Q: What surface of the target does the binder cover?

A: The site is a helical surface, rich in charged side chains, on a DUF3563 domain-containing protein from Rhizobiaceae. The binder is a nanobody. All structures here, and all judgments of whether a mutation strengthens, weakens or maintains binding, come from computation rather than measurement.

Q: These are the sequences, numbered sequentially along each chain.

Target: MSVLRQYERLSAIRDVLQGKLELYEARDCFGIDDFEDGTTNELRDRIAELSDEITNLKQRRERYENW

Starting nanobody: QVQLQESGGGLVMTGGSLRLSCAVSGRTVDNYDVAWFRQAPGKEREFVSGMNGLDGSTYSADSVKDRFTISRDKTKNTVYLQMNSLKPEDTAVYYCAADVATKHRDLRLERKYYYWGQGTQVTVSS

The two are predicted to dock like this:
Amino acid sequence: MSVLRQYERLSAIRDVLQGKLELYEARDCFGIDDFEDGTTNELRDRIAELSDEITNLKQRRERYENW
Amino acid sequence: QVQLQESGGGLVMTGGSLRLSCAVSGRTVDNYDVAWFRQAPGKEREFVSGMNGLDGSTYSADSVKDRFTISRDKTKNTVYLQMNSLKPEDTAVYYCAADVATKHRDLRLERKYYYWGQGTQVTVSS
């Protein structure tokens, strides 16, 4: 799988997880509280891991981008 | 896993300047929304200034927007708050807060930030 295609794939997954986190935060804002604080912490960790990998792919792409 | 440490507070005269620092450890600051909040004695904590991690855009409270500037230094993994033209009403404990960057975070809402520093005292005297 090419670096560009992997970058696009991971970015799409992160977009989905960011949307889930925003949804959980909106539910908490309406007084609907999920007592599993670990669920939002897990989402934060997964988003952070994806963000690190996406940054790595961007740096590799920029290094090899001889257009 | 993310830890925030504020520094740079102190005593300054009216009209003076200070630069606060928020050192971020554990993760790269570029992937986080970061904001400064402040709390004066007997008052509720209020938003001061914030930065979206994805695009670097900033937003500041109306009371400080012409005097305070938020910025970041990626090589030092640090967010700054430059405070100019300080007034006695700026006296407060200033807190750095952060959470993973999202596309739609309202930077002003303190409940939207999971990670918090311990705070640094800023005192502005006449």

Each step mutates the nanobody's parent sequence, the best design so far. What happens with L54M in CDR2, plus R105H and K112V in CDR3?

A: The starting design has no reliable pose, so these residues have no known partners. Predicted affinity decreases, and the variant cannot be placed reliably either. It loses two positive charges, but there are no contacts to show whether that matters.

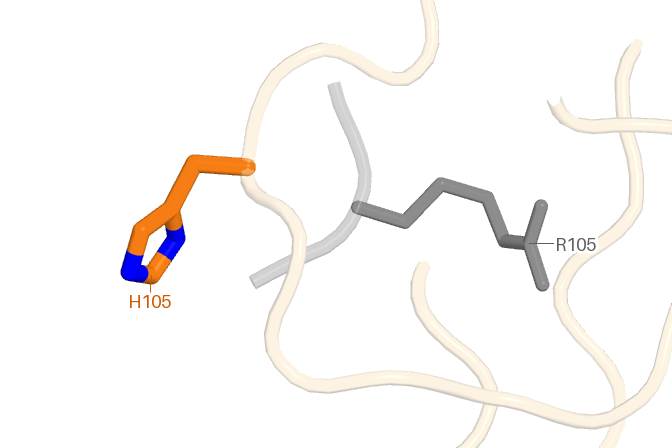
Close-up of R105H with the old binder laid onto the new pose, the old side chain gray and the new one orange; target residues, blue in these views, are too distant to be drawn. Dashes in these pictures mark polar contacts in a single prediction; only those that persist from model to model count as bonds in the text.

Q: What about R27I in CDR1, with A101T and R111T in CDR3?

A: Again, the old residues have no defined contacts. The combination is expected to reduce affinity. The binding mode stays uncertain, and no single mutation can be blamed.

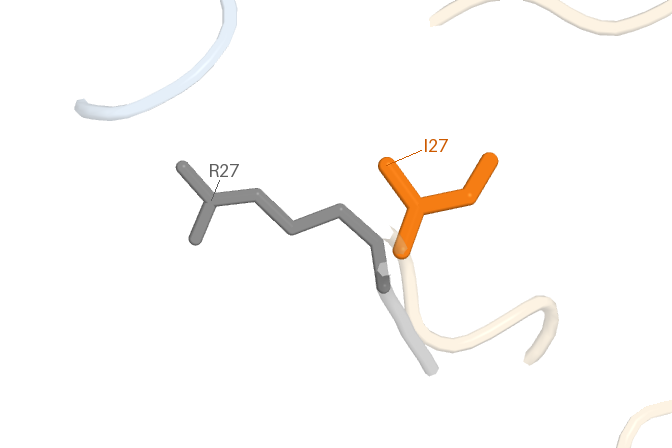
Close-up of R27I, with the old binder laid onto the new pose and no target residue near enough to draw.

Q: And Y32P alone, in CDR1?

A: Y32 has no established partner. With proline there, predicted affinity decreases and the pose remains unresolved. Proline removes the aromatic ring and restricts the backbone, either of which might disturb the loop.

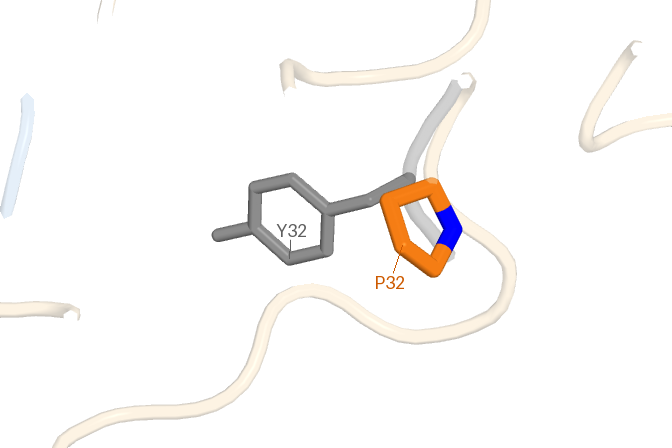
Close-up of Y32P, with the old binder laid onto the new pose and no target residue within drawing range.

Q: How do T102S and K112R in CDR3 fare?

A: Neither old side chain can be located against the target. Predicted affinity is essentially unchanged, so the parent stays. There is still no dependable pose, and both swaps conserve the chemistry, a hydroxyl at 102 and a positive charge at 112.

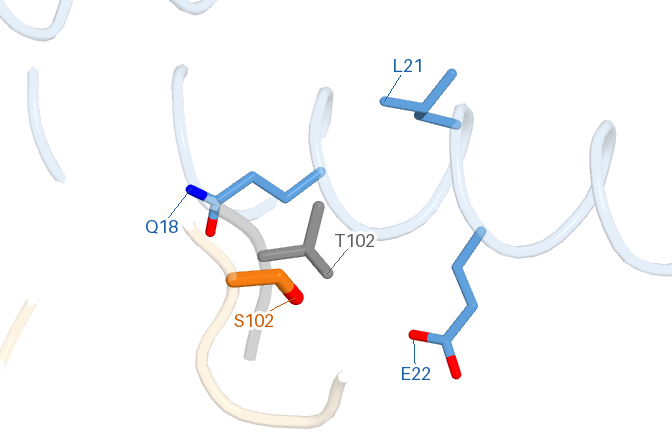
Close-up of T102S with target residues Q18, L21 and E22.

Q: What does K112H do by itself?

A: K112 has no assignable contact. This mutation is expected to enhance affinity greatly, and the variant becomes the parent sequence. A credible pose emerges, with H112 packed against target E25. A compact, mostly neutral ring may fit there better than a long, flexible cation. Charge alone seems an unlikely explanation, since lysine ought to attract glutamate.

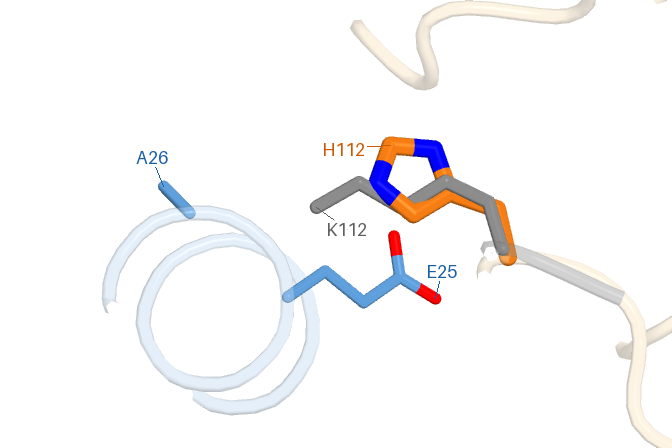
Close-up of K112H with target residues E25 and A26.

Q: What follows from R27K, T102L and K103R?

A: In the parent, R27 rests on target A48 and forms a salt bridge with target D52. T102 lies against target Q18, L21 and E22, hydrogen bonding to E22. K103 pairs with target D15, and its backbone hydrogen bonds to E22.

Predicted affinity increases, and all three mutations are carried forward. K27 keeps the D52 bridge but leaves A48. L102 covers the same patch without the hydrogen bond, while R103 keeps the backbone bond and moves its salt bridge to E22. Elsewhere, binder R111 gains a bridge to target D28, and binder H104 stops packing on E22. Leucine may suit the greasy surface around target L21, though the credit cannot be divided.

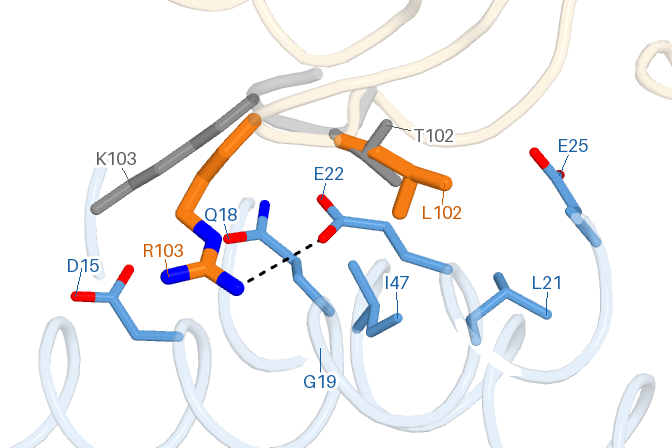
Close-up of T102L and K103R with target residues including D15, Q18, L21 and E22.

Q: How about Y32R with R105H?

A: Y32 only grazes target A48, while R105 forms a salt bridge with target E25. Here predicted affinity decreases sharply, and the pose is no longer trustworthy. Histidine would be a poor substitute in that charge pair, but Y32 may also support its own loop, so either mutation could be responsible.

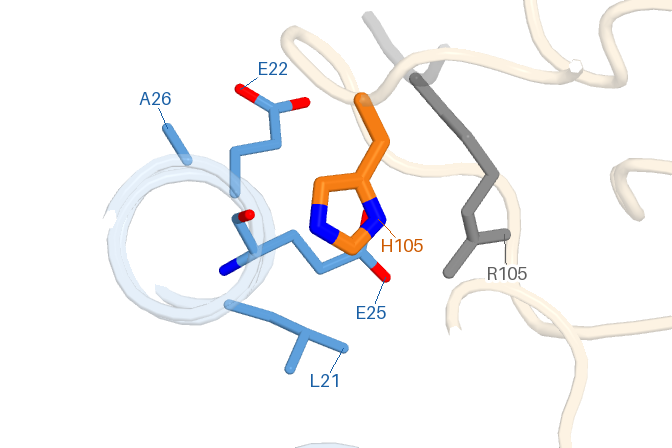
Close-up of R105H, with the variant laid onto the earlier design's pose, showing target L21, E22, E25 and A26.

Q: What is the effect of K27Y and T28V in CDR1, with Y115R in CDR3?

A: K27 bridges to target D52, T28 brushes target T55, and Y115 lies against target R44. This step is expected to reduce affinity. Y27 touches D52 but cannot pair with its charge, V28 stays marginal, and R115 finds no stable partner. Binder R105 also ends up near the like-charged R44. The lost bridge, lost aromatic packing and added repulsion could all contribute.

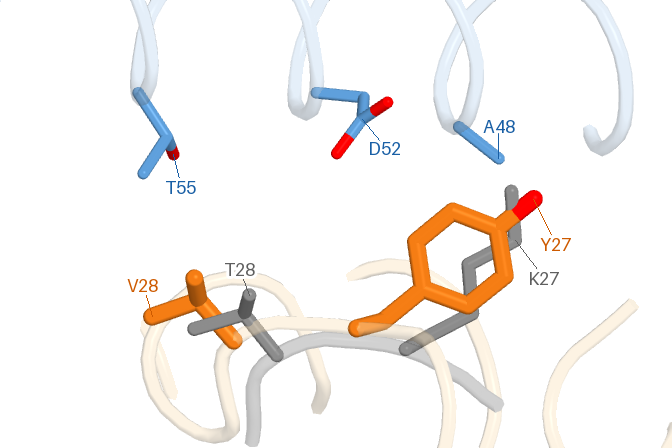
Close-up of K27Y and T28V with target residues A48, D52 and T55.

Q: And H104W in CDR3?

A: H104 hydrogen bonds to target E22 through its backbone. Predicted affinity holds about level, and the parent is retained. W104 makes the same bond, which probably explains the tolerance, since that contact does not use the side chain.

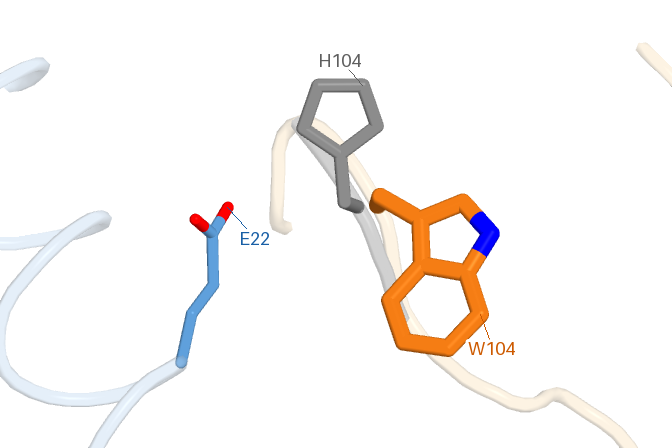
Close-up of H104W with target residue E22.

Q: What comes of T28P with L102G?

A: T28 has just a glancing contact with target T55, whereas L102 nestles against target Q18, L21 and E22. The pair is expected to reduce affinity severely, and no convincing pose survives. Glycine strips away the packing side chain and loosens CDR3, a plausible cause, although proline could also distort CDR1.

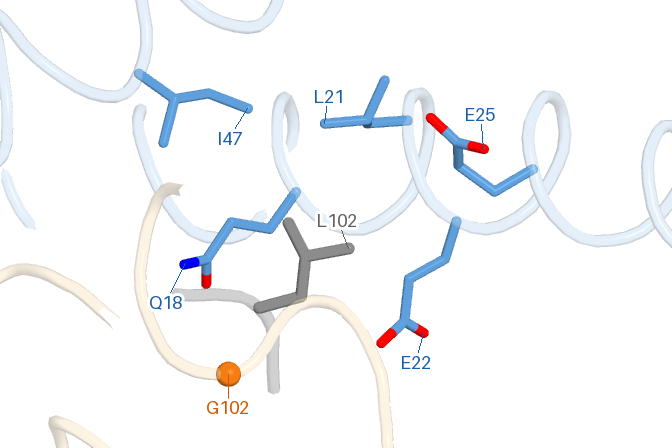
Close-up of L102G with target residues Q18, L21, E22, E25 and I47.

Q: What about V100P and R111N, both in CDR3?

A: V100 sits on target R44, I47 and A48, and R111 pairs with target D28. Predicted affinity decreases. P100 keeps R44 and I47 but loses A48, and the neutral N111 scarcely reaches D28. Both contacts are diminished, so the cost may be shared.

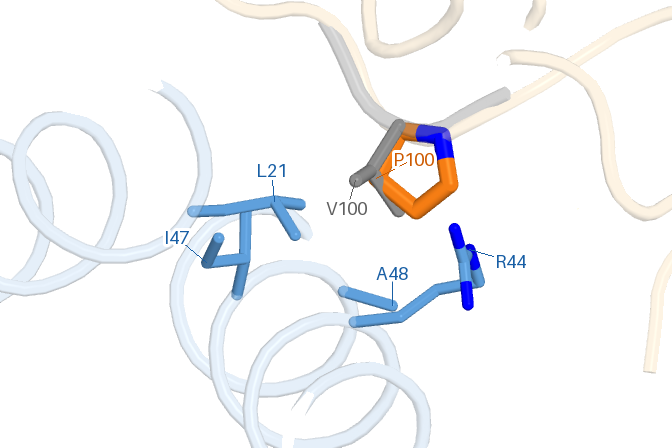
Close-up of V100P with target residues L21, R44, I47 and A48.

Q: How do D99E and L109I in CDR3 compare with the parent?

A: D99 packs and forms a salt bridge with target R44, but also lies near the negative target E25. L109 has no lasting contact with the target. The step is expected to enhance affinity, and both mutations join the parent sequence. E99 keeps the R44 interactions without the close approach to E25, so its extra length may position the charge better. I109 also stays off the target, though an indirect contribution cannot be excluded.

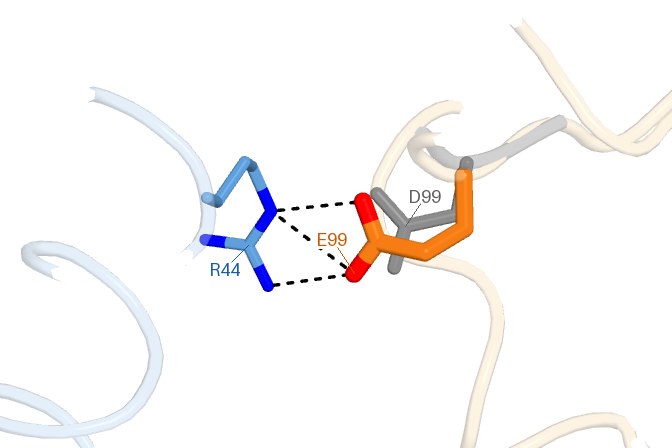
Close-up of D99E with target residue R44.

Q: What does R111N do alone in this parent?

A: R111 now packs against target D28, bridges to its side chain and hydrogen bonds to its backbone. Predicted affinity decreases. N111 has no consistent contact, and the nanobody shifts. Binder K27 trades target D52 for D45, and binder N31 loses its hydrogen bond to target T55. Binder Q1 gains a hydrogen bond to target N41, and binder L102 meets target I47. Arginine's reach and charge appear to hold the whole pose in register.

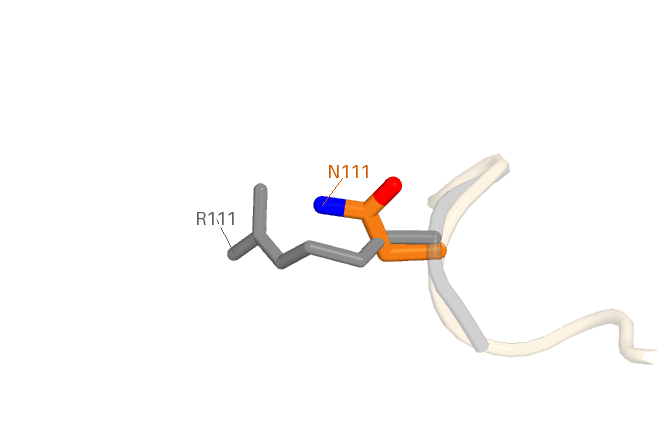
Close-up of R111N, with the old binder laid onto the new pose and no target residue close enough to show.

Q: And V100Y?

A: V100 fits against target R44, I47 and A48. With tyrosine, predicted affinity decreases steeply, and the complex can no longer be modelled with confidence. The ring is probably too large for this spot. Together with the reduced packing of proline earlier, this suggests a snug fit for valine.

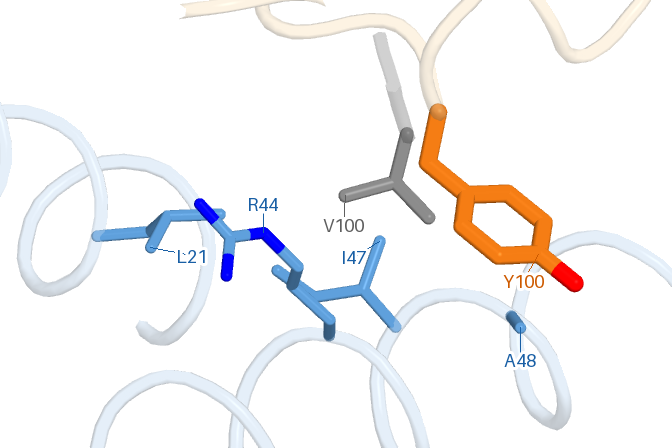
Close-up of V100Y with target residues L21, R44, I47 and A48.

Q: What happens with H112Q and Y114L in CDR3?

A: H112 rests on target E25, and Y114 on target R44. These mutations are expected to reduce affinity. Q112 still packs on E25, but L114 makes no steady contact, and binder Y115 also leaves R44. Aromatic rings pack well against arginine, so losing both tyrosine contacts is a likely cause, although glutamine may contribute too.

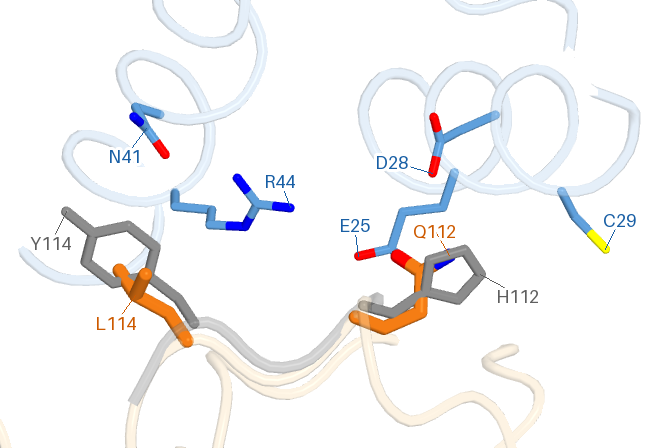
Close-up of H112Q and Y114L with target residues E25, D28, C29, N41 and R44.

Q: What about L102I, R103Y and R111W?

A: L102 covers target Q18, L21 and E22. In this parent, R103 packs and pairs with target D15 while its backbone bonds to E22, and R111 grips target D28. Predicted affinity decreases drastically, leaving no reliable pose. Replacing both arginines with bulky neutral rings removes their ability to form salt bridges, which probably matters, and isoleucine's different branching may add to the loss.

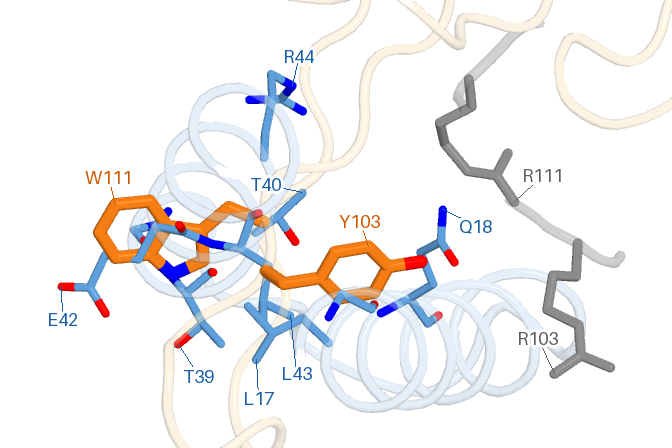
Close-up of R103Y and R111W, with the variant laid onto the earlier design's pose, showing target residues including R14, Q18, T39 and R44.

Q: Which design is best overall?

A: It is the parent carrying R27K, D99E, T102L, K103R, L109I and K112H. Its predicted affinity is far above that of the starting design, though confidence in the modelled interface is only moderate.

Final nanobody: QVQLQESGGGLVMTGGSLRLSCAVSGKTVDNYDVAWFRQAPGKEREFVSGMNGLDGSTYSADSVKDRFTISRDKTKNTVYLQMNSLKPEDTAVYYCAAEVALRHRDLRIERHYYYWGQGTQVTVSS

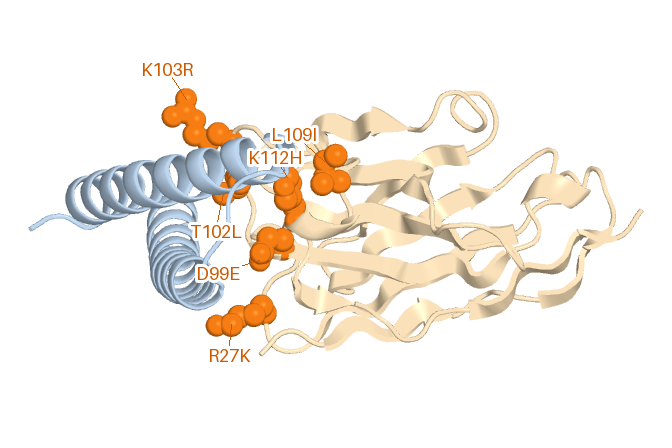
The final complex, with the target pale blue, the binder pale orange and the side chains that differ from the start as orange spheres.

Q: What does this target want from a binder?

A: The predictions favor an interface carried mainly by CDR3, with positive side chains facing the target's acids: binder R103 at D15, R105 at E25 and R111 at D28. From CDR1, K27 pairs with target D52 and N31 hydrogen bonds to target T55. Target R44 is best met by an acid and aromatic rings, here binder E99, Y114 and Y115.

They also favor closely fitted packing, with the binder's small V100 on target R44, I47 and A48, its L102 on target Q18, L21 and E22, and its H112 on target E25. That histidine gives the clearest predicted gain from a single mutation. The binder's backbone supplies hydrogen bonds from 101 to target Q18 and from 103 and 104 to target E22, and position 104 tolerates a larger ring.

On the evidence of single mutations, the predictions argue against a bulky ring at binder position 100, asparagine at 111 and proline at 32. Less directly, they argue against removing the other salt bridges, stripping the side chain from 102 or replacing the tyrosines beside target R44.